Target, the phage head closure protein from Myroides: MAVRKPYIGQMDRKIKILKVVNSKDRVGQEKSIIEVYSEPWAKLHSDFGSEDIDMAVMSSVSRVYVIRWRSDIERDGFKMLIEDCGVRYNVVSVSQLGRRSHLILKCVNEQ

Starting nanobody, numbered sequentially along its chain: DVQLQASGGGSVQAGGSLRLSCVASQNTISKYVMGWYRQVPGSQRERVALITNDAAFYAGSVEGRFTISRDNAKNSIYLQMNNLKPEDSAVYYCRADRRWLYWGQGTQVTVSS

Backbone model:
Amino acid sequence: MAVRKPYIGQMDRKIKILKVVNSKDRVGQEKSIIEVYSEPWAKLHSDFGSEDIDMAVMSSVSRVYVIRWRSDIERDGFKMLIEDCGVRYNVVSVSQLGRRSHLILKCVNEQ
Amino acid sequence: DVQLQASGGGSVQAGGSLRLSCVASQNTISKYVMGWYRQVPGSQRERVALITNDAAFYAGSVEGRFTISRDNAKNSIYLQMNNLKPEDSAVYYCRADRRWLYWGQGTQVTVSS
């Protein structure tokens, strides 16, 4: 059960990486602002054609995305959100795939 | 919509324990990814823990010391904080995530050395 490095054509899904910034509105109430941080091309792990991907192997994660390596996402991605086709997920794990090649983003939501 | 009420903060000595509670109303928590976040003045809120119906996830700085739990029958989540350190001092917030993000009011945790 291994996520393999994608070829360029396999990264065919554009996702939004979002960050949450807390602020106050005009009347002083707490509110969250969700900002688009980045819109990288990604591979959805189930789109790699691997028979190894299944819900039991993913444990409790809903989605696994692979993007090109970026130091900022490696450092901070675990506290961000992903939006993909209007569905929002919490990033719960960021790990390298290869040395500075790609990042694996494990994500959860409740559907 | 969901409304959240956090409680259980207080002052403790380093090495002590506290348990935070977050009670939801207007909707059941089983529909949401639930979490605890904390904030010190001048910083953004940082995630401490998340819990789904299936699993819990922790920030590295609290793993092994904090435990998030979910009780759907009481419509509540909890954060058991053990071996507290001064750097855990913060205002703690619970959050419910689905289509929208809903925050509870903060509860202050102060850990003195």

All structures and binding effects here come from prediction rather than measurement.

Q: The binder's Val33 (CDR1) rests on the target's Asn109 and Glu110, and its Asp97 (CDR3) hydrogen-bonds to target Asn90. Would ordering V33F with D97E give me a better predicted binder?

A: No, a much worse one. No reliable pose emerges to explain why, and the starting design remains the incumbent.

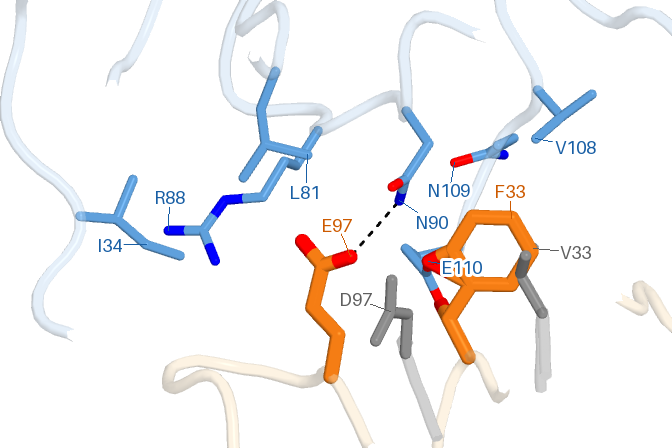
V33F and D97E near target Arg88, Asn90 and Glu110, with old side chains gray, new ones orange and target residues blue. In every panel, a dashed line is a polar contact in that particular model; the text follows the consensus of the predictions, so the two can differ.

Q: V33H and L50H change Val33 and the CDR2 leucine lying against target Asn90. Is this variant predicted to bind worse than the incumbent?

A: Yes, far worse, and its placement is uncertain. Polar rings may be poor substitutes for these nonpolar side chains.

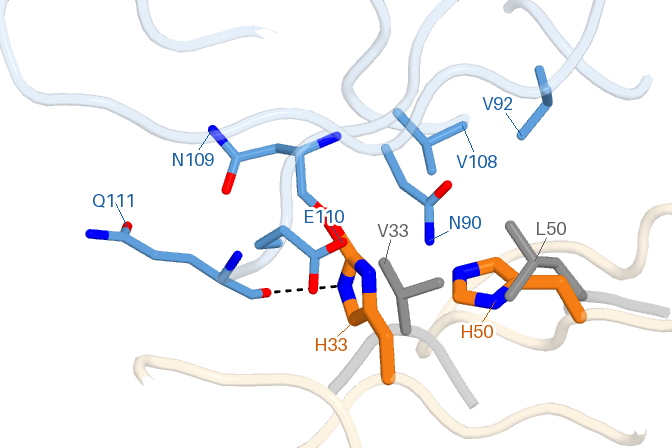
V33H and L50H near target Asn90, Val108 and Glu110.

Q: In CDR3, Asp97 bonds to target Asn90 and the Arg99 backbone to target Arg88. Do D97W and R99G reduce predicted binding?

A: Yes, sharply, leaving no dependable pose. Tryptophan cannot accept a hydrogen bond as aspartate does, and glycine may loosen the loop.

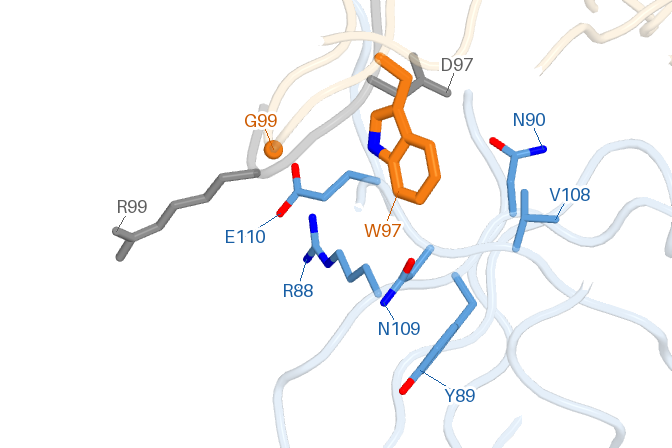
D97W and R99G near target Arg88 and Asn90.

Q: The binder's Tyr32 grazes target Glu110, Asp54 has no steady partner, Arg95 brushes target Val20 and Asn90, and Asp97 bonds to Asn90. Is the target predicted to be bound less tightly after Y32F, D54V, R95G and D97E?

A: Yes, less tightly. The pose shifts: Val54 meets target Ser60, but the binder loses some contacts along target Val108 to Glu110. Glu97 keeps the Asn90 bond while approaching target Glu110, where like charges may repel.

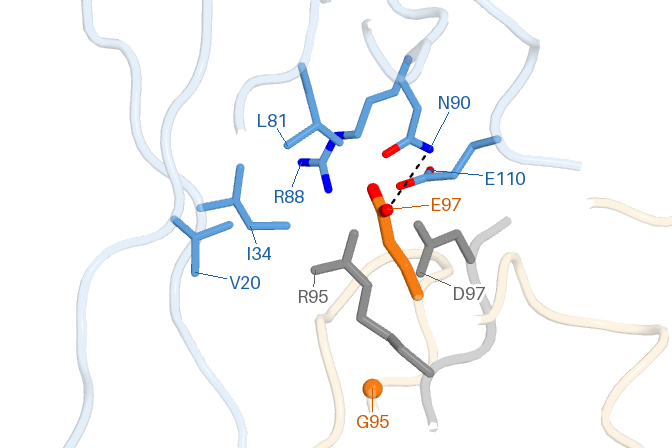
D97E and R95G near target Val20, Asn90 and Glu110.

Q: V33F and D97E return, joined by D54K at the uninvolved CDR2 aspartate and L101F at the CDR3 leucine touching target Val20 and Ile34. Would ordering this give me a better predicted binder?

A: Yes, a far better one, and it becomes the incumbent. Phe33 spans target Val108 to Gln111. Glu97 adds a salt bridge to target Arg88, and Phe101 extends to target Ser32, Leu81 and Arg88, plausibly covering the largely nonpolar patch more fully. Lys54 only skims target Ser59 and Ser60, while the binder's Asn53 trades its bonds to target Glu110 for one to the Gln111 backbone. Since V33F and D97E fare badly by themselves, the gain needs D54K, L101F or both.

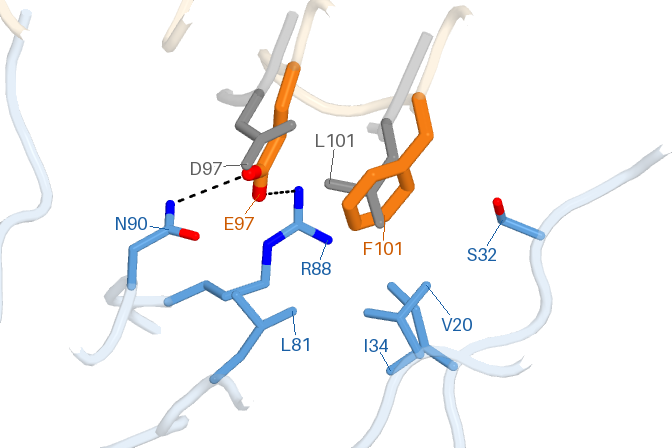
L101F and D97E near target Val20, Ile34, Leu81, Arg88 and Asn90.

Q: The binder's Ser30 (CDR1) just reaches target Gln111, and Leu50 sits on target Asn90. Is the S30A, L50R variant predicted to bind worse than the incumbent?

A: Yes, much worse, with no convincing pose. A long, charged arginine may not fit the leucine's place.

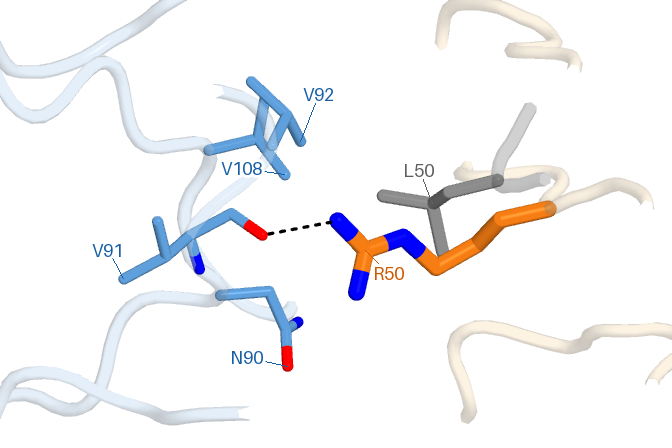
L50R near target Asn90, Val92 and Val108.

Q: The binder's Tyr58 (CDR2) brushes target Phe78, and the Arg99 backbone bonds to target Arg88. Do Y58F and R99P reduce predicted binding?

A: Yes, greatly, and the complex is unresolved. Proline restricts the backbone and lacks an amide hydrogen, so it may disturb CDR3.

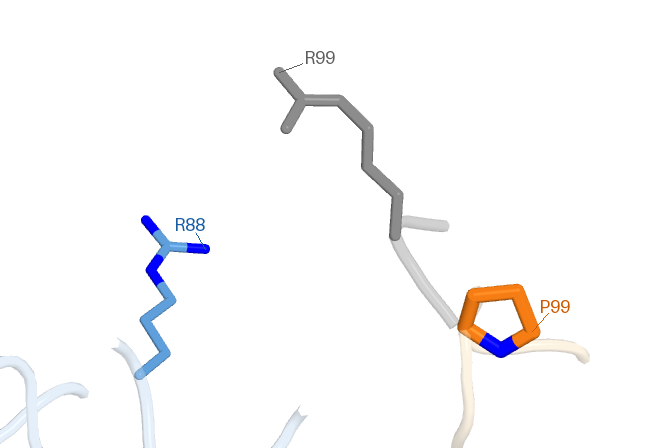
R99P near target Arg88.

Q: The binder's Phe33 covers target Val108 to Gln111, Lys31 grazes Gln111, Lys54 skims target Ser59 and Ser60, and Trp100 has no lasting contact. Is the target predicted to be bound less tightly after K31R, F33V, K54V and W100V?

A: Yes, far less tightly. No trustworthy pose results, though losing the ring at 33 is a plausible contributor.

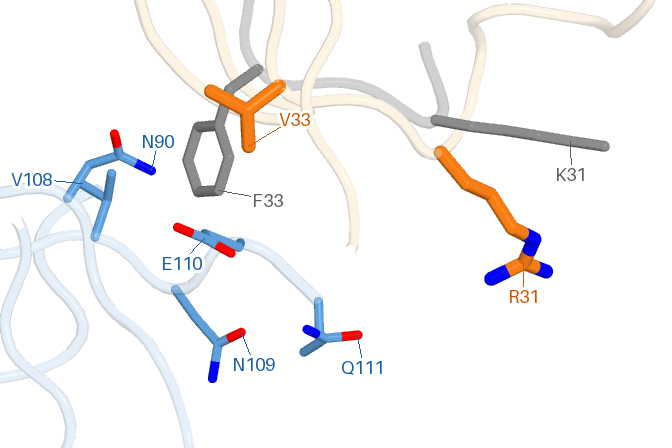
F33V and K31R near target Val108 to Gln111.

Q: Alongside Phe33, the binder's Phe57 (CDR2) lies on target Ser60, Val61, Phe78, Val92 and Val108. Would ordering F33V with F57G give me a better predicted binder?

A: No, a far worse one that cannot be placed with confidence. Removing both rings probably strips away much of the nonpolar contact.

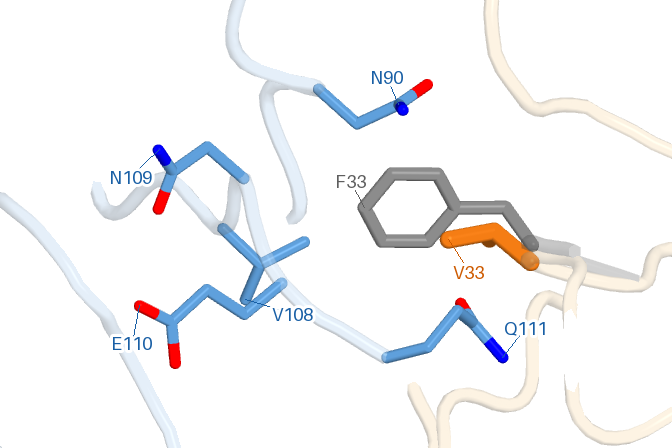
F33V, with the variant laid onto the earlier design's pose, near target Val108 to Gln111.

Q: The binder's Ile29 makes no steady contact, while Tyr32 grazes target Gln111, Thr52 target Val108, Glu110 and Gln111, and Tyr58 target Phe78. Is the I29D, Y32L, T52V, Y58F variant predicted to bind worse than the incumbent?

A: Yes, far worse, without a reliable pose. Such light contacts do not explain the loss; the loops' own shape may suffer.

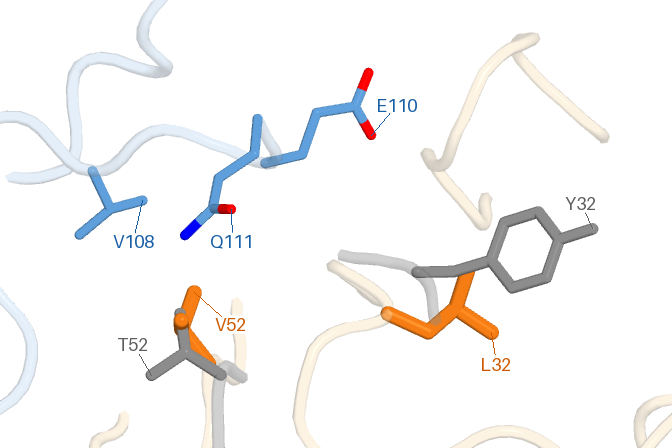
T52V and Y32L near target Val108, Glu110 and Gln111.

Q: The binder's Lys31 brushes target Gln111, Ile51 has no steady partner, Ala59 rests on target Phe78, and the Arg98 backbone bonds to target Arg88. Do K31H, I51H, A59K and R98D reduce predicted binding?

A: Yes, severely. Asp98 keeps the backbone bond, but Lys59 hardly meets Phe78, Asn53 loses its bond to target Gln111, and framework Arg47 leaves target Lys79. These small losses may add up.

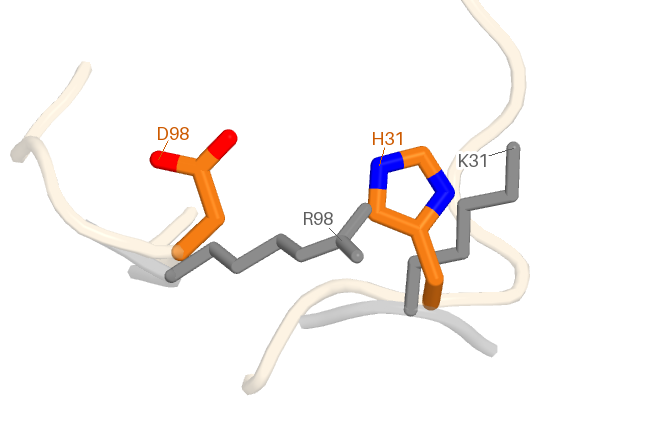
R98D and K31H, with no target residue close enough to draw.

Q: Neither Met34 (CDR1) nor Trp100 (CDR3) of the binder touches the target steadily. Is the target predicted to be bound less tightly after M34L and W100E?

A: No, more tightly, and this variant becomes the incumbent. Neither new side chain engages the target, though Lys54 now settles against target Ser60. The benefit is presumably indirect.

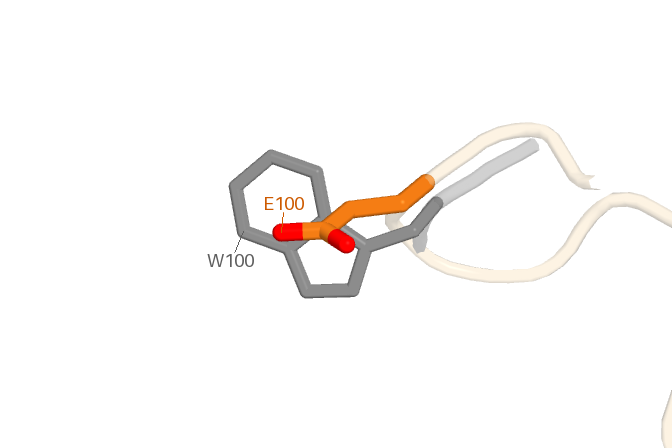
W100E, with no target residue close enough to draw.

Q: The binder's Phe33 covers target Val108 to Gln111, and Phe57 target Val61, Val92 and Val108. Glu97 holds target Arg88 and Asn90, and the Arg98 backbone bonds to Arg88. Would ordering F33L, F57Y, E97Q and R98Y give me a better predicted binder?

A: No, a much worse one. Tyr57 gains a hydrogen bond to target Ser60, but Leu33 reaches only Asn90 and Val108. Neutral Gln97 keeps the Asn90 bond without the salt bridge, and Tyr98 lets go of Arg88. The losses apparently outweigh the gains.

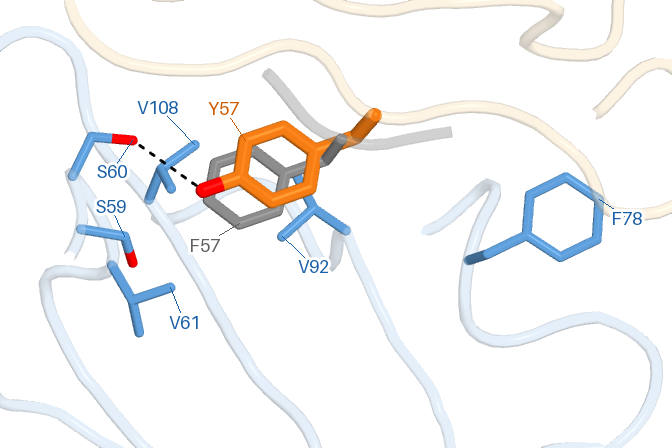
F57Y near target Ser60, Val92 and Val108.

Q: The binder's Asn53 bonds to the target's Gln111 backbone, Phe57 lies on the target's valines, Tyr58 grazes target Phe78, and Phe101 covers target Val20, Ser32 and Ile34. Is the N53Y, F57T, Y58K, F101M variant predicted to bind worse than the incumbent?

A: Yes, far worse, and its position is uncertain. Giving up the rings on both nonpolar patches is a likely cause.

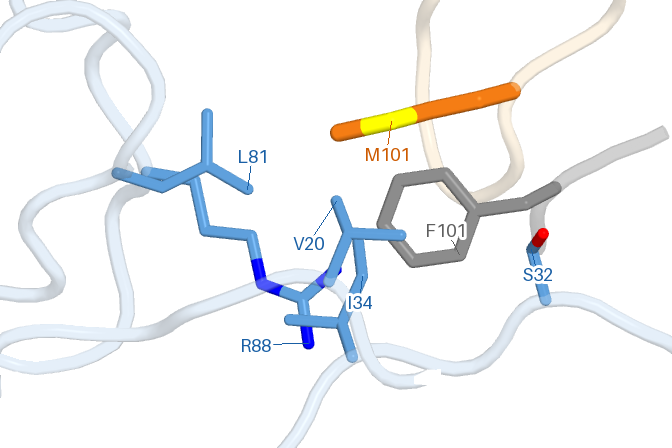
F101M near target Val20, Ile34 and Leu81.

Q: The binder's Phe33 covers the target's C-terminal residues, Glu97 and Arg99 hold target Arg88, and Phe101 covers target Val20 and Ile34. Do F33Y, E97D, R99Y and F101L reduce predicted binding?

A: Yes, heavily, with no credible pose. Shorter Asp97 and smaller Leu101 may restore the looser starting contacts, but no replacement is isolated.

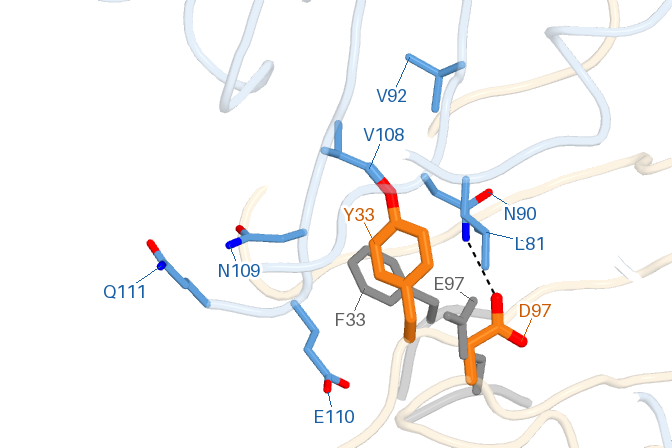
F33Y and E97D near target Asn90, Val108 and Glu110.

Q: The binder's Lys31 now bonds through its backbone to target Gln111, and Arg95 (CDR3) brushes target Val20 and Asn90. Is the target predicted to be bound less tightly after K31D and R95N?

A: No, more tightly, making this the incumbent. Asp31 only grazes Gln111 and Asn95 has no steady partner. Framework Arg45 gains contact with target Asn22, while Phe57 leaves target Val61. These shifts do not clearly explain the gain; less positive charge might suit a target carrying Lys79 and Arg88.

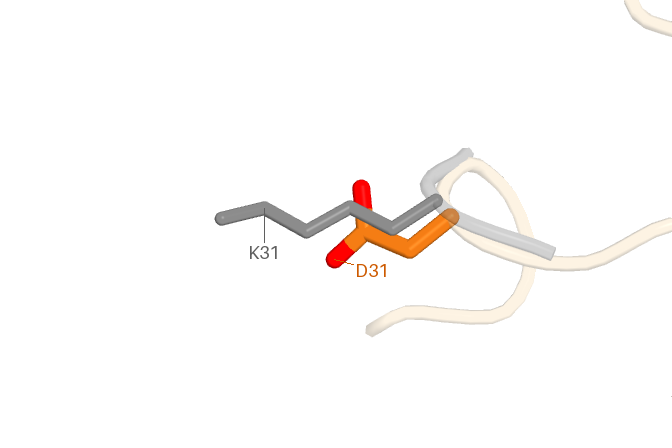
K31D, with no target residue close enough to draw.

Q: The binder's Tyr32 and Tyr58 graze target Gln111 and Phe78 respectively, Leu50 rests on target Asn90, and Asn53 bonds to the Gln111 backbone. Would ordering Y32F, L50M, N53D and Y58L give me a better predicted binder?

A: No, a worse one. Met50 additionally reaches target Val92, and Asp53 bonds to Gln111 through its own backbone. The contacts change too little to explain the decline.

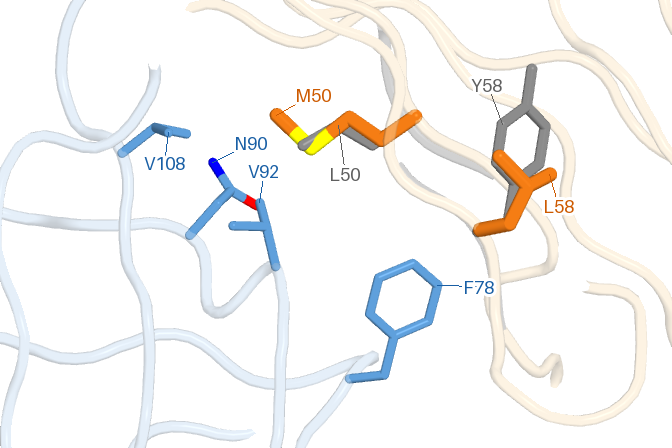
L50M and Y58L near target Phe78, Asn90 and Val92.

Q: The binder's Asn53 holds target Gln111, and Glu97 holds target Arg88 and Asn90. Is the N53S, E97W variant predicted to bind worse than the incumbent?

A: Yes, much worse. Ser53 keeps the hydrogen bond, but Trp97 merely leans on Asn90. The salt bridge goes, as do the bonds from the Arg98 and Arg99 backbones to Arg88 and Phe101's contact with target Leu81. The bulky ring probably displaces CDR3.

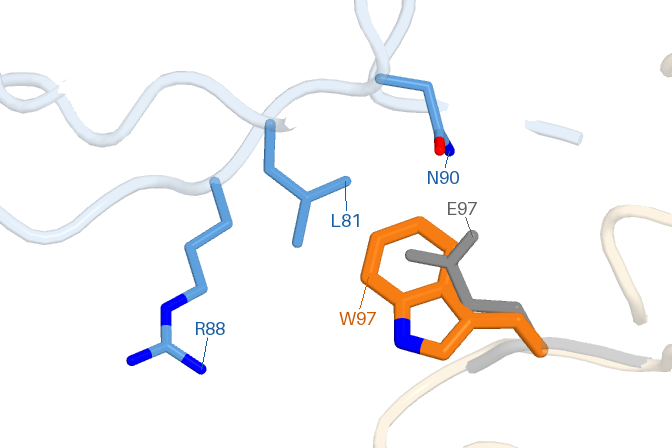
E97W near target Leu81, Arg88 and Asn90.

The best design carries K31D, V33F, M34L, D54K, R95N, D97E, W100E and L101F. It has a confidently modelled interface and is predicted to bind far better than the start.

Final sequence: DVQLQASGGGSVQAGGSLRLSCVASQNTISDYFLGWYRQVPGSQRERVALITNKAAFYAGSVEGRFTISRDNAKNSIYLQMNNLKPEDSAVYYCNAERREFYWGQGTQVTVSS

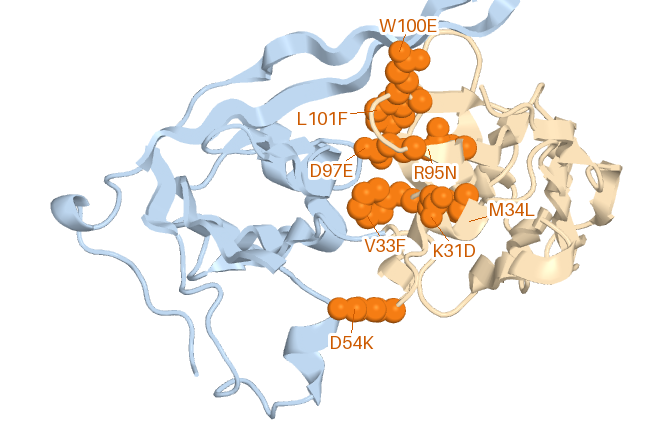
The final complex, with the target pale blue, the binder pale orange and side chains that differ from the start as orange spheres.

The predictions favor phenylalanine at three binder positions: 33 over target Val108 to Gln111, 57 over Phe78, Val92 and Val108, and 101 over Val20, Ile34 and Leu81. Beside these rings, they favor Glu97 pairing with target Arg88 and Asn90, supported by the backbones of binder residues 98 and 99. The favored design also has Leu50 on target Asn90, Asn53 bonded to target Gln111 and Lys54 paired with target Glu110.

The framework contributes too, though these residues are never varied: Arg45 pairs with target Glu30, Arg47 bonds to target Asn90 and the Phe78 and Val91 backbones, and Trp103 bonds to target Ser32.

The predictions disfavor variants that shrink the three rings, remove the charge at 97, put histidine or arginine at 50, or replace Arg98 or Arg99. Because every variant changes several residues, these preferences describe combinations, and a replacement that fares badly in one can do well in another.